Client: The target is a DUF2703 domain-containing protein from the Terrabacteria group.

Target sequence: MEITFLYFEDCPSHEEALDRLREVLQEEGIESSIEMIRVETVEQAQDHCFVGSPTILVDGQDIISPSAGTRYGLACRVYALEDGRISPLPSREMIRRALRSALDHAHE

Starting nanobody: QLQLVESGGGLVQAGGSLRLSCTASGSVYLEGWFRQGPGKEREFVAVIAVVDGSTYYVDSVKGRFTISRDNAKNTLYLQMNSLKSEDTAVYYCAAITPRDLDYMYWGKGTRVTVSS

Here is the predicted structure of the unmutated complex.
């Protein structure tokens, strides 16, 4: 399992999002390392298909698929929660579901 | 405790304009507007990320509504143009603070009525 954490330093939610990712990994008993990618330029954002900070990839796949036509850039990402709220970071459940889905796929 | 105080609601004819304001009592990270129409669930309208000014809108208001912020006054605005009867709702200011990114604060709401 490969885990990638992409962030833009100017968006302050990335520290809490990273802590949340580490906590969920520990709760799920997953001992994967996290590849950290600091996105600093528009060119880097385009090279990494970066839709905004923070972004979490599991096996190269975004834990929440962006809409078609989403632009790449140096932006603070907004997550739409299932209860109708808006959040600057993915929920623990979003992270957990993506990690569990990747584990289930690995057993196939 | 973050407090959010809305103003600017009222009665307006279809095609008209209104500007809503929301003053926050403290620091915010995301700030935006939700609305609840008669017999409907509360729905997202627009949000602005304070640090970089990024904005997001529900499709039904794109091109008609503009969210903006005066950071010096700690005040959020919603400029509503080309109003339609389906825009009739109670509009709520909502915010997330840097200290608790999991908790959304809400204002008491301001009523907007669009008459045909």
């Amino acid at each position: 399992m490969e885990i990638t954490f992409l962030y833009f330093e100017d968006c302050p939610s990335h520290e809490e999002a990273l802590d949340r990712l580490r906590e969920v990994l520990q709760e799920e008993g997953i001992e994967s390392s996290i590849e950290m990618i600091r996105v600093e330029t528009v060119e880097q954002a385009q090279d990494h298909c970066f839709v905004g900070s923070p972004t979490i990839l599991v096996d190269g796949q975004d834990i929440i698929s962006p809409s078609a036509g989403t632009r790449y850039g140096l932006a603070c990402r907004v997550y739409a929660l299932e209860d109708g709220r808006i959040s600057p970071l993915p929920s623990r459940e979003m992270i957990r579901r993506a990690l569990r889905s990747a584990l289930d796929h690995a057993h196939e | 405790q973050l407090q959010l105080v809305e103003s600017g609601g009222g009665l307006v004819q279809a095609g008209g304009s209104l500007r809503l304001s929301c003053t926050a009592s403290g620091s915010v990270y995301l700030e935006g507007w939700f609305r609840q129409g008669p017999g409907k669930e509360r729905e997202f309208v627009a949000v602005i990320a304070v640090v970089d000014g990024s904005t997001y809108y529900v499709d039904s208001v794109k091109g008609r509504f503009t969210i903006s912020r005066d950071n010096a006054k700690n005040t959020l605005y919603l400029q509503m143009n080309s109003l339609k009867s389906e825009d009739t709702a109670v509009y709520y200011c909502a915010a997330i603070t840097p200290r608790d990114l999991d908790y959304m604060y809400w204002g008491k709401g301001t009523r907007v009525t669009v008459s045909s």

Consultant: All structures and outcomes here are computed predictions, not measurements.

Client: Numbering each chain sequentially, what happens with tryptophan in place of the binder's Tyr56 and aspartate in place of its Leu101?

Consultant: A large predicted loss, so the start remains the working design. Tyr56 hydrogen-bonds to the target's Cys76 backbone and touches its Val78, while Leu101 rests on target Ser13, Pro88 and Leu89. The mutant cannot be placed reliably, and neither change can be blamed alone.

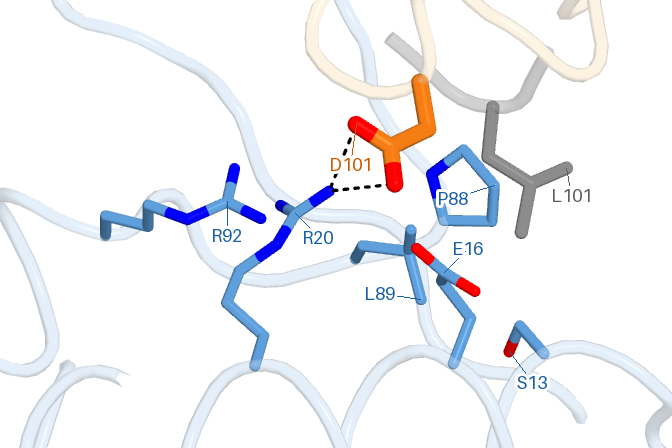
Aspartate in place of Leu101 near target Ser13, Pro88 and Leu89, with the old side chain gray, the new one orange and target residues blue. In every panel, a dashed line is a polar contact in that particular model; a bond that most other predictions lack is treated as absent in the text.

Client: What about phenylalanine in place of Ala49?

Consultant: The calculation strongly favors it, and it joins the working design. Alanine only grazes target Cys76, whereas the ring lies against Cys76, Arg77, Val78 and Pro88. It probably fills a largely nonpolar space that a methyl group leaves open.

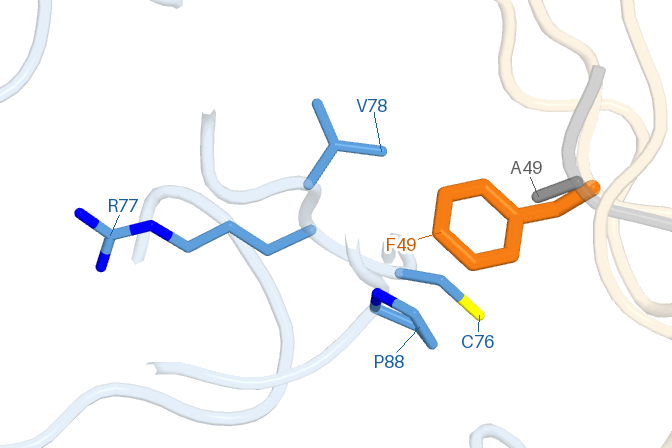
Phenylalanine in place of Ala49, with target Cys76, Arg77, Val78 and Pro88.

Client: And tyrosine in place of Leu101?

Consultant: That is predicted to improve binding, and is kept. Tyrosine retains leucine's contacts with target Ser13, Pro88 and Leu89 and also reaches Glu16. A broad ring with a polar tip seems suited to this meeting of nonpolar loop and polar helix.

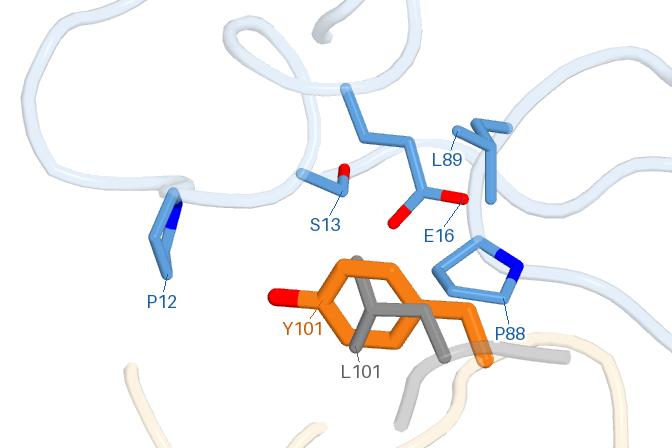
Tyrosine in place of Leu101, with target Ser13, Glu16, Pro88 and Leu89.

Client: Suppose we put leucine in place of Tyr101 and lysine in place of Tyr103?

Consultant: The pair is disfavored. Leucine gives up target Glu16, while neither side chain at binder position 103 makes a lasting target contact. The return to leucine could be enough to explain the loss.

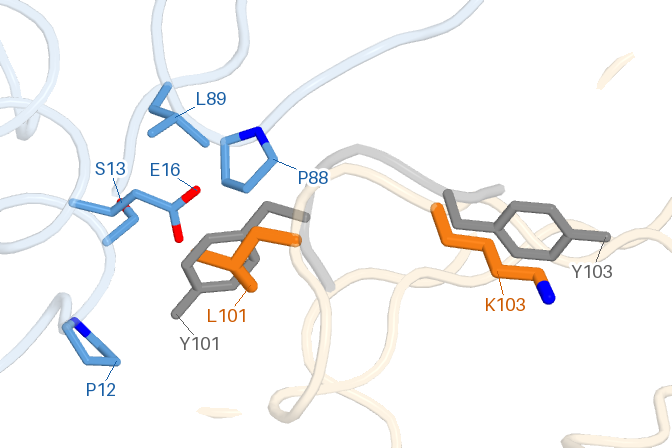
Leucine in place of Tyr101 and lysine in place of Tyr103, with target Ser13, Glu16 and Pro88.

Client: How about glutamine in place of Val47, again with leucine in place of Tyr101?

Consultant: Here the predicted loss is large. Glutamine presses on target Val78, which valine only brushes, but binder positions 30, 49 and 101 all lose target Pro88, and the binder's Asp52 loses its hydrogen bond to target Cys76. Leucine alone costs less, so the polar glutamine may be unsettling its neighbors.

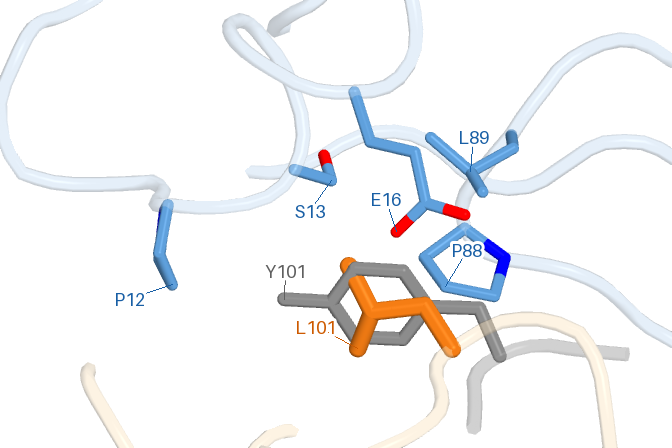
Leucine in place of Tyr101, with target Ser13, Glu16, Pro88 and Leu89.

Client: What does valine in place of both Tyr29 and Leu30 do?

Consultant: It is predicted to impair binding. Binder position 30 still meets target Pro88, but Val29 loses the tyrosine's contacts with target Pro12 and Pro88. Aromatic rings often sit well on prolines, so that is a plausible cause, though the changes are not separated.

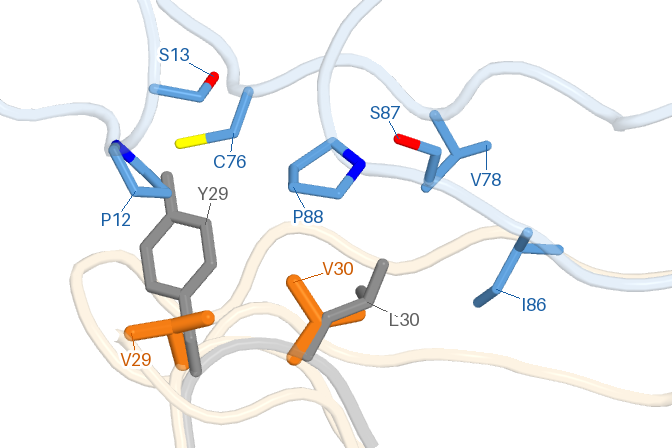
Valine in place of both Tyr29 and Leu30, with target Pro12 and Pro88.

Client: And glutamate in place of Phe49, with histidine in place of the binder's Val51?

Consultant: This mutant is strongly disfavored and has no dependable modelled position on the target. Val51 only skims target Asp10 and Cys76, whereas Phe49 is well packed. Trading that ring for a charge is the likelier problem, although histidine may contribute.

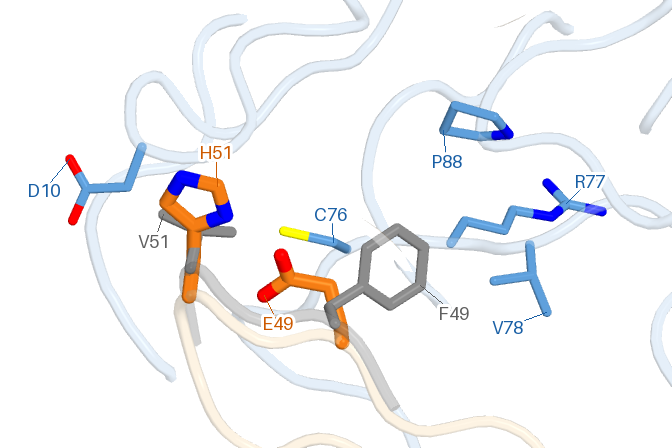
Glutamate in place of Phe49 and histidine in place of binder Val51, with target Asp10, Cys76, Val78 and Pro88.

Client: What about alanine in place of Asp52?

Consultant: Predicted binding is essentially unchanged, and the working design keeps aspartate. Alanine loses the hydrogen bond to the target's Cys76 backbone, but the binder's Ser54 forms one instead, which may compensate.

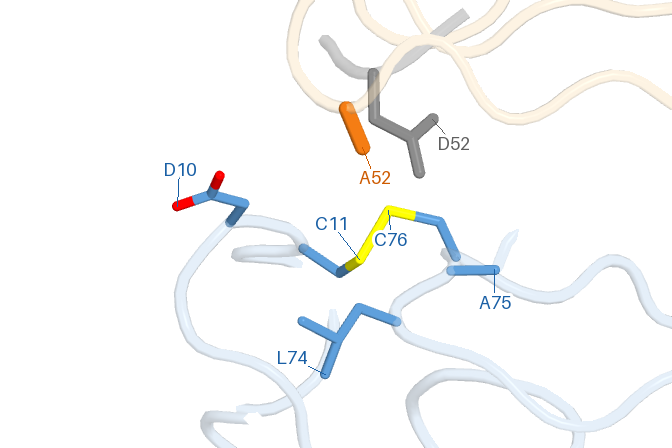
Alanine in place of Asp52, with target Asp10, Cys11 and Cys76.

Client: How does asparagine in place of Tyr101 fare?

Consultant: It brings a large predicted loss. The new residue hydrogen-bonds with target Ser13 and Glu16 but leaves Pro88, and the binder's Met104 comes away from target Arg85 and Ile86. The added polar bonds apparently cannot repay the lost packing.

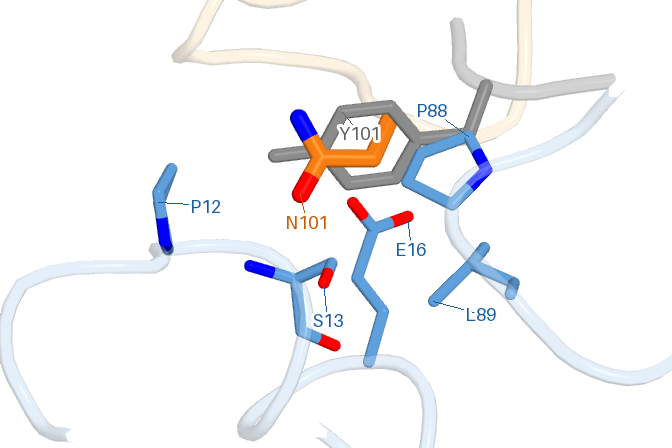
Asparagine in place of Tyr101, with target Ser13, Glu16, Pro88 and Leu89.

Client: Consider methionine in place of Val47 and asparagine in place of the binder's Val51.

Consultant: The calculation is indifferent, so neither is kept. Methionine reaches target Ile86 and asparagine bonds to the target's Asp10 backbone, where both valines make only faint contacts. However, binder Phe34 and Met104 lose Ile86, so the effects may cancel.

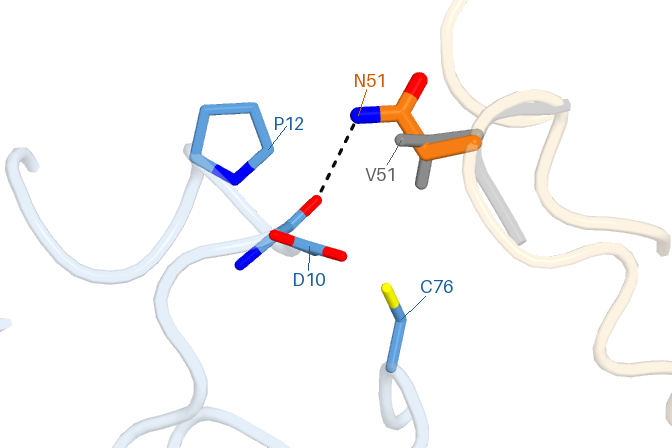
Asparagine in place of binder Val51, with target Asp10, Pro12 and Cys76.

Client: And valine in place of Tyr101?

Consultant: A predicted loss. Valine touches target Pro12, Ser13, Glu16 and Leu89 but misses Pro88, and binder Asp102 and Met104 lose their hold on target Arg85. Being nonpolar seems insufficient without the ring's reach.

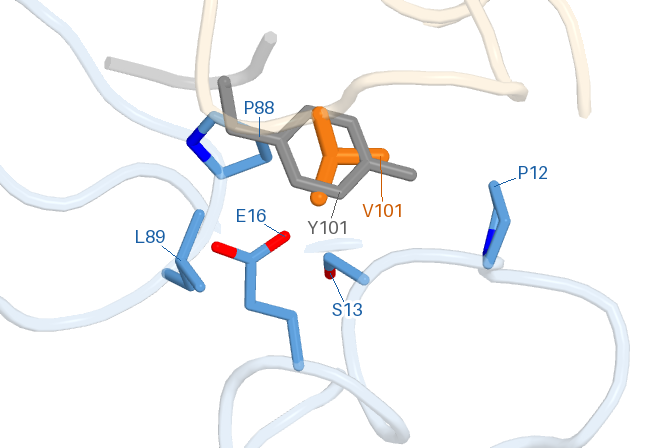
Valine in place of Tyr101, with target Pro12, Ser13, Glu16, Pro88 and Leu89.

Client: What follows from tryptophan in place of Tyr29 and tyrosine in place of Asp102?

Consultant: Together they are predicted to impair binding severely, leaving no trustworthy arrangement of the complex. In the working design, Asp102 forms a salt bridge with target Arg20, despite lying near the target's like-charged Glu16. Losing that bridge could matter, as could crowding the target prolines with tryptophan.

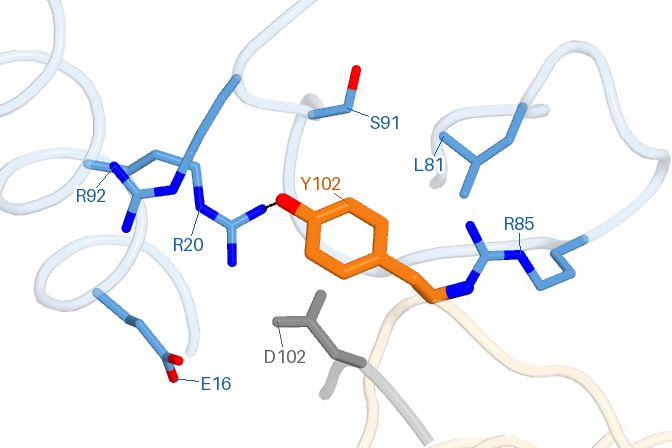
Tyrosine in place of Asp102, with target Glu16, Arg20 and Arg85.

Client: What about threonine in place of Val50 and leucine in place of Pro98?

Consultant: That is a predicted gain, and both enter the working design. Neither original residue has a stable target contact, nor does threonine, and leucine merely brushes target Pro12. The contacts do not explain the gain or show which change supplies it.

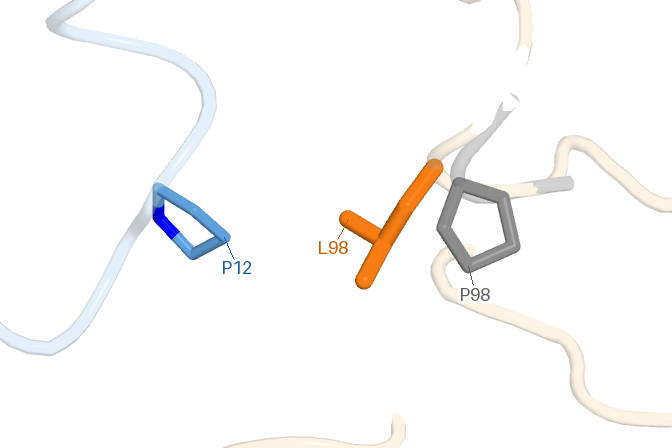
Leucine in place of Pro98, with target Pro12.

Client: And aspartate in place of Tyr56?

Consultant: The calculation disfavors it. Aspartate still touches target Val78 but loses the hydrogen bond to the target's Cys76 backbone. It is probably too short to reach where the tyrosine hydroxyl does.

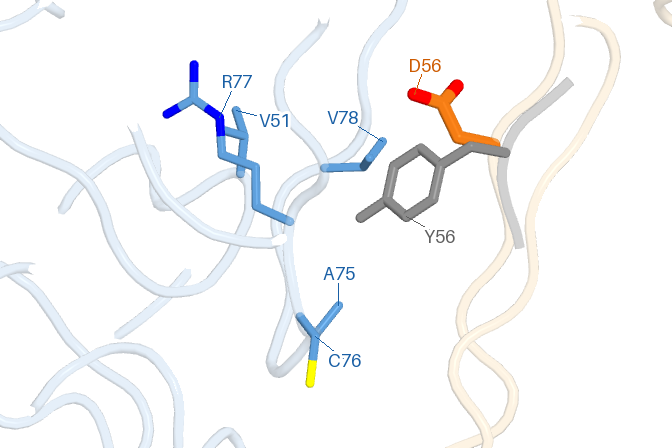
Aspartate in place of Tyr56, with target Cys76 and Val78.

Client: How about phenylalanine in place of Leu98?

Consultant: The prediction stays about level, so leucine remains. The ring sits more fully against target Pro12, but that added contact brings no evident benefit.

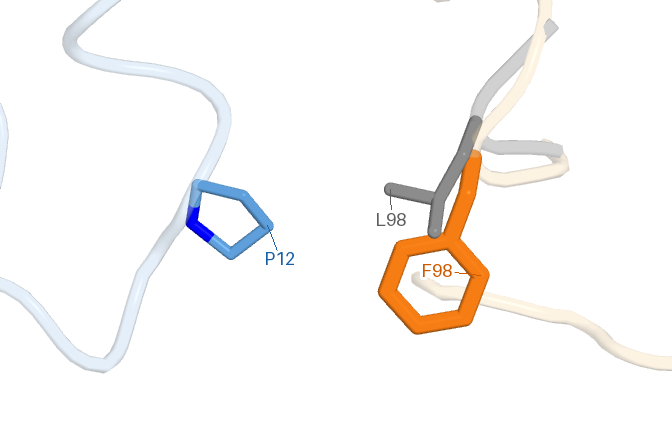
Phenylalanine in place of Leu98, with target Pro12.

Client: What happens with alanine in place of Phe49?

Consultant: Binding is predicted to suffer, so phenylalanine stays. Contacts with target Arg77, Val78 and Pro88 vanish at this position, leaving a light touch on Cys76. Binder Val47, Val51 and Ile96 pick up contacts, apparently without making up for the ring.

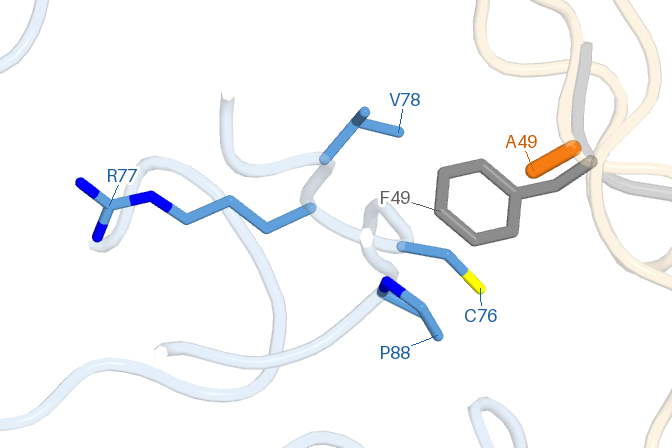
Alanine in place of Phe49, with target Cys76, Arg77, Val78 and Pro88.

Client: And serine in place of Tyr101?

Consultant: This mutant is disfavored. Serine hydrogen-bonds to target Glu16 but gives up the packing against Ser13, Pro88 and Leu89, suggesting that covering this surface matters more than a single polar bond.

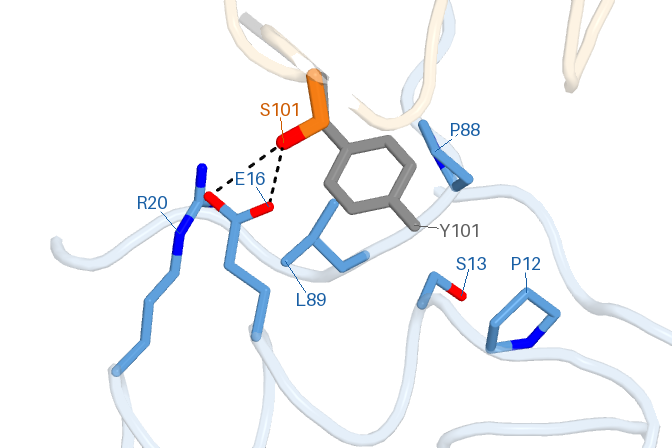
Serine in place of Tyr101, with target Ser13, Glu16, Pro88 and Leu89.

Client: What about arginine in place of Tyr101?

Consultant: The result is a large predicted loss. Arginine keeps target Ser13, Pro88 and Leu89 and even forms a salt bridge with Glu16, so its own contacts do not explain this. Binder Phe34 and Val47 lose target Arg85 and Ile86 respectively, which may contribute, as may the cost of partly burying a charge.

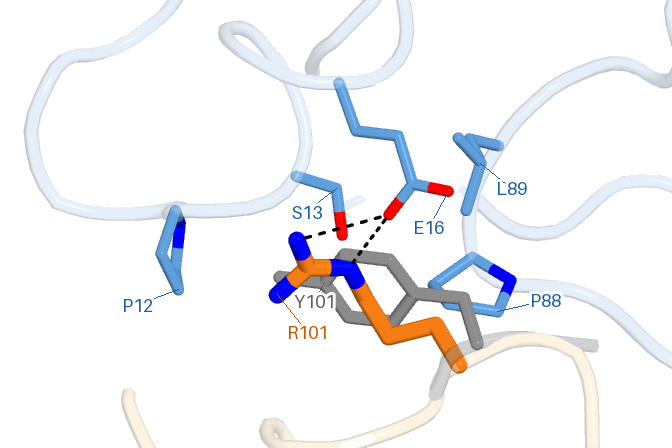
Arginine in place of Tyr101, with target Ser13, Glu16, Pro88 and Leu89.

Client: Which design ranks highest overall?

Consultant: The one with phenylalanine in place of Ala49, threonine in place of Val50, leucine in place of Pro98 and tyrosine in place of Leu101. It shows a large predicted gain over the start, and its interface is modelled with confidence.

Its sequence is: QLQLVESGGGLVQAGGSLRLSCTASGSVYLEGWFRQGPGKEREFVAVIFTVDGSTYYVDSVKGRFTISRDNAKNTLYLQMNSLKSEDTAVYYCAAITLRDYDYMYWGKGTRVTVSS

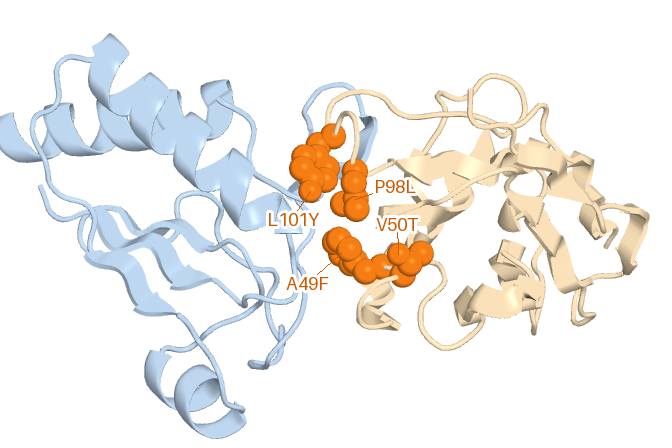
The whole final complex, with the target pale blue, the binder pale orange and side chains that differ from the start as orange spheres.

Client: So what does this target want from a binder?

Consultant: The predictions favor two aromatic anchors: phenylalanine at binder position 49, against target Cys76, Arg77, Val78 and Pro88, and tyrosine at 101, spanning target Ser13, Glu16, Pro88 and Leu89. They also favor tyrosine over aspartate at 56, where it bonds to the target's Cys76 backbone.

Binder Tyr29 and Leu30 by the target's prolines, and binder Asp102 opposite target Arg20, look worth keeping, though that evidence comes from paired changes. The binder's Phe34, Phe44 and Val47 supply nonpolar cover for target Ile86. There is some freedom at binder position 52, which accepts alanine, and at 98, where leucine and phenylalanine fare alike.

The calculations argue against shrinking either anchor, against arginine at 101 and, less certainly, against glutamate at 49 or glutamine at 47. At 101, no new hydrogen bond or salt bridge among these mutants is predicted to match the tyrosine ring.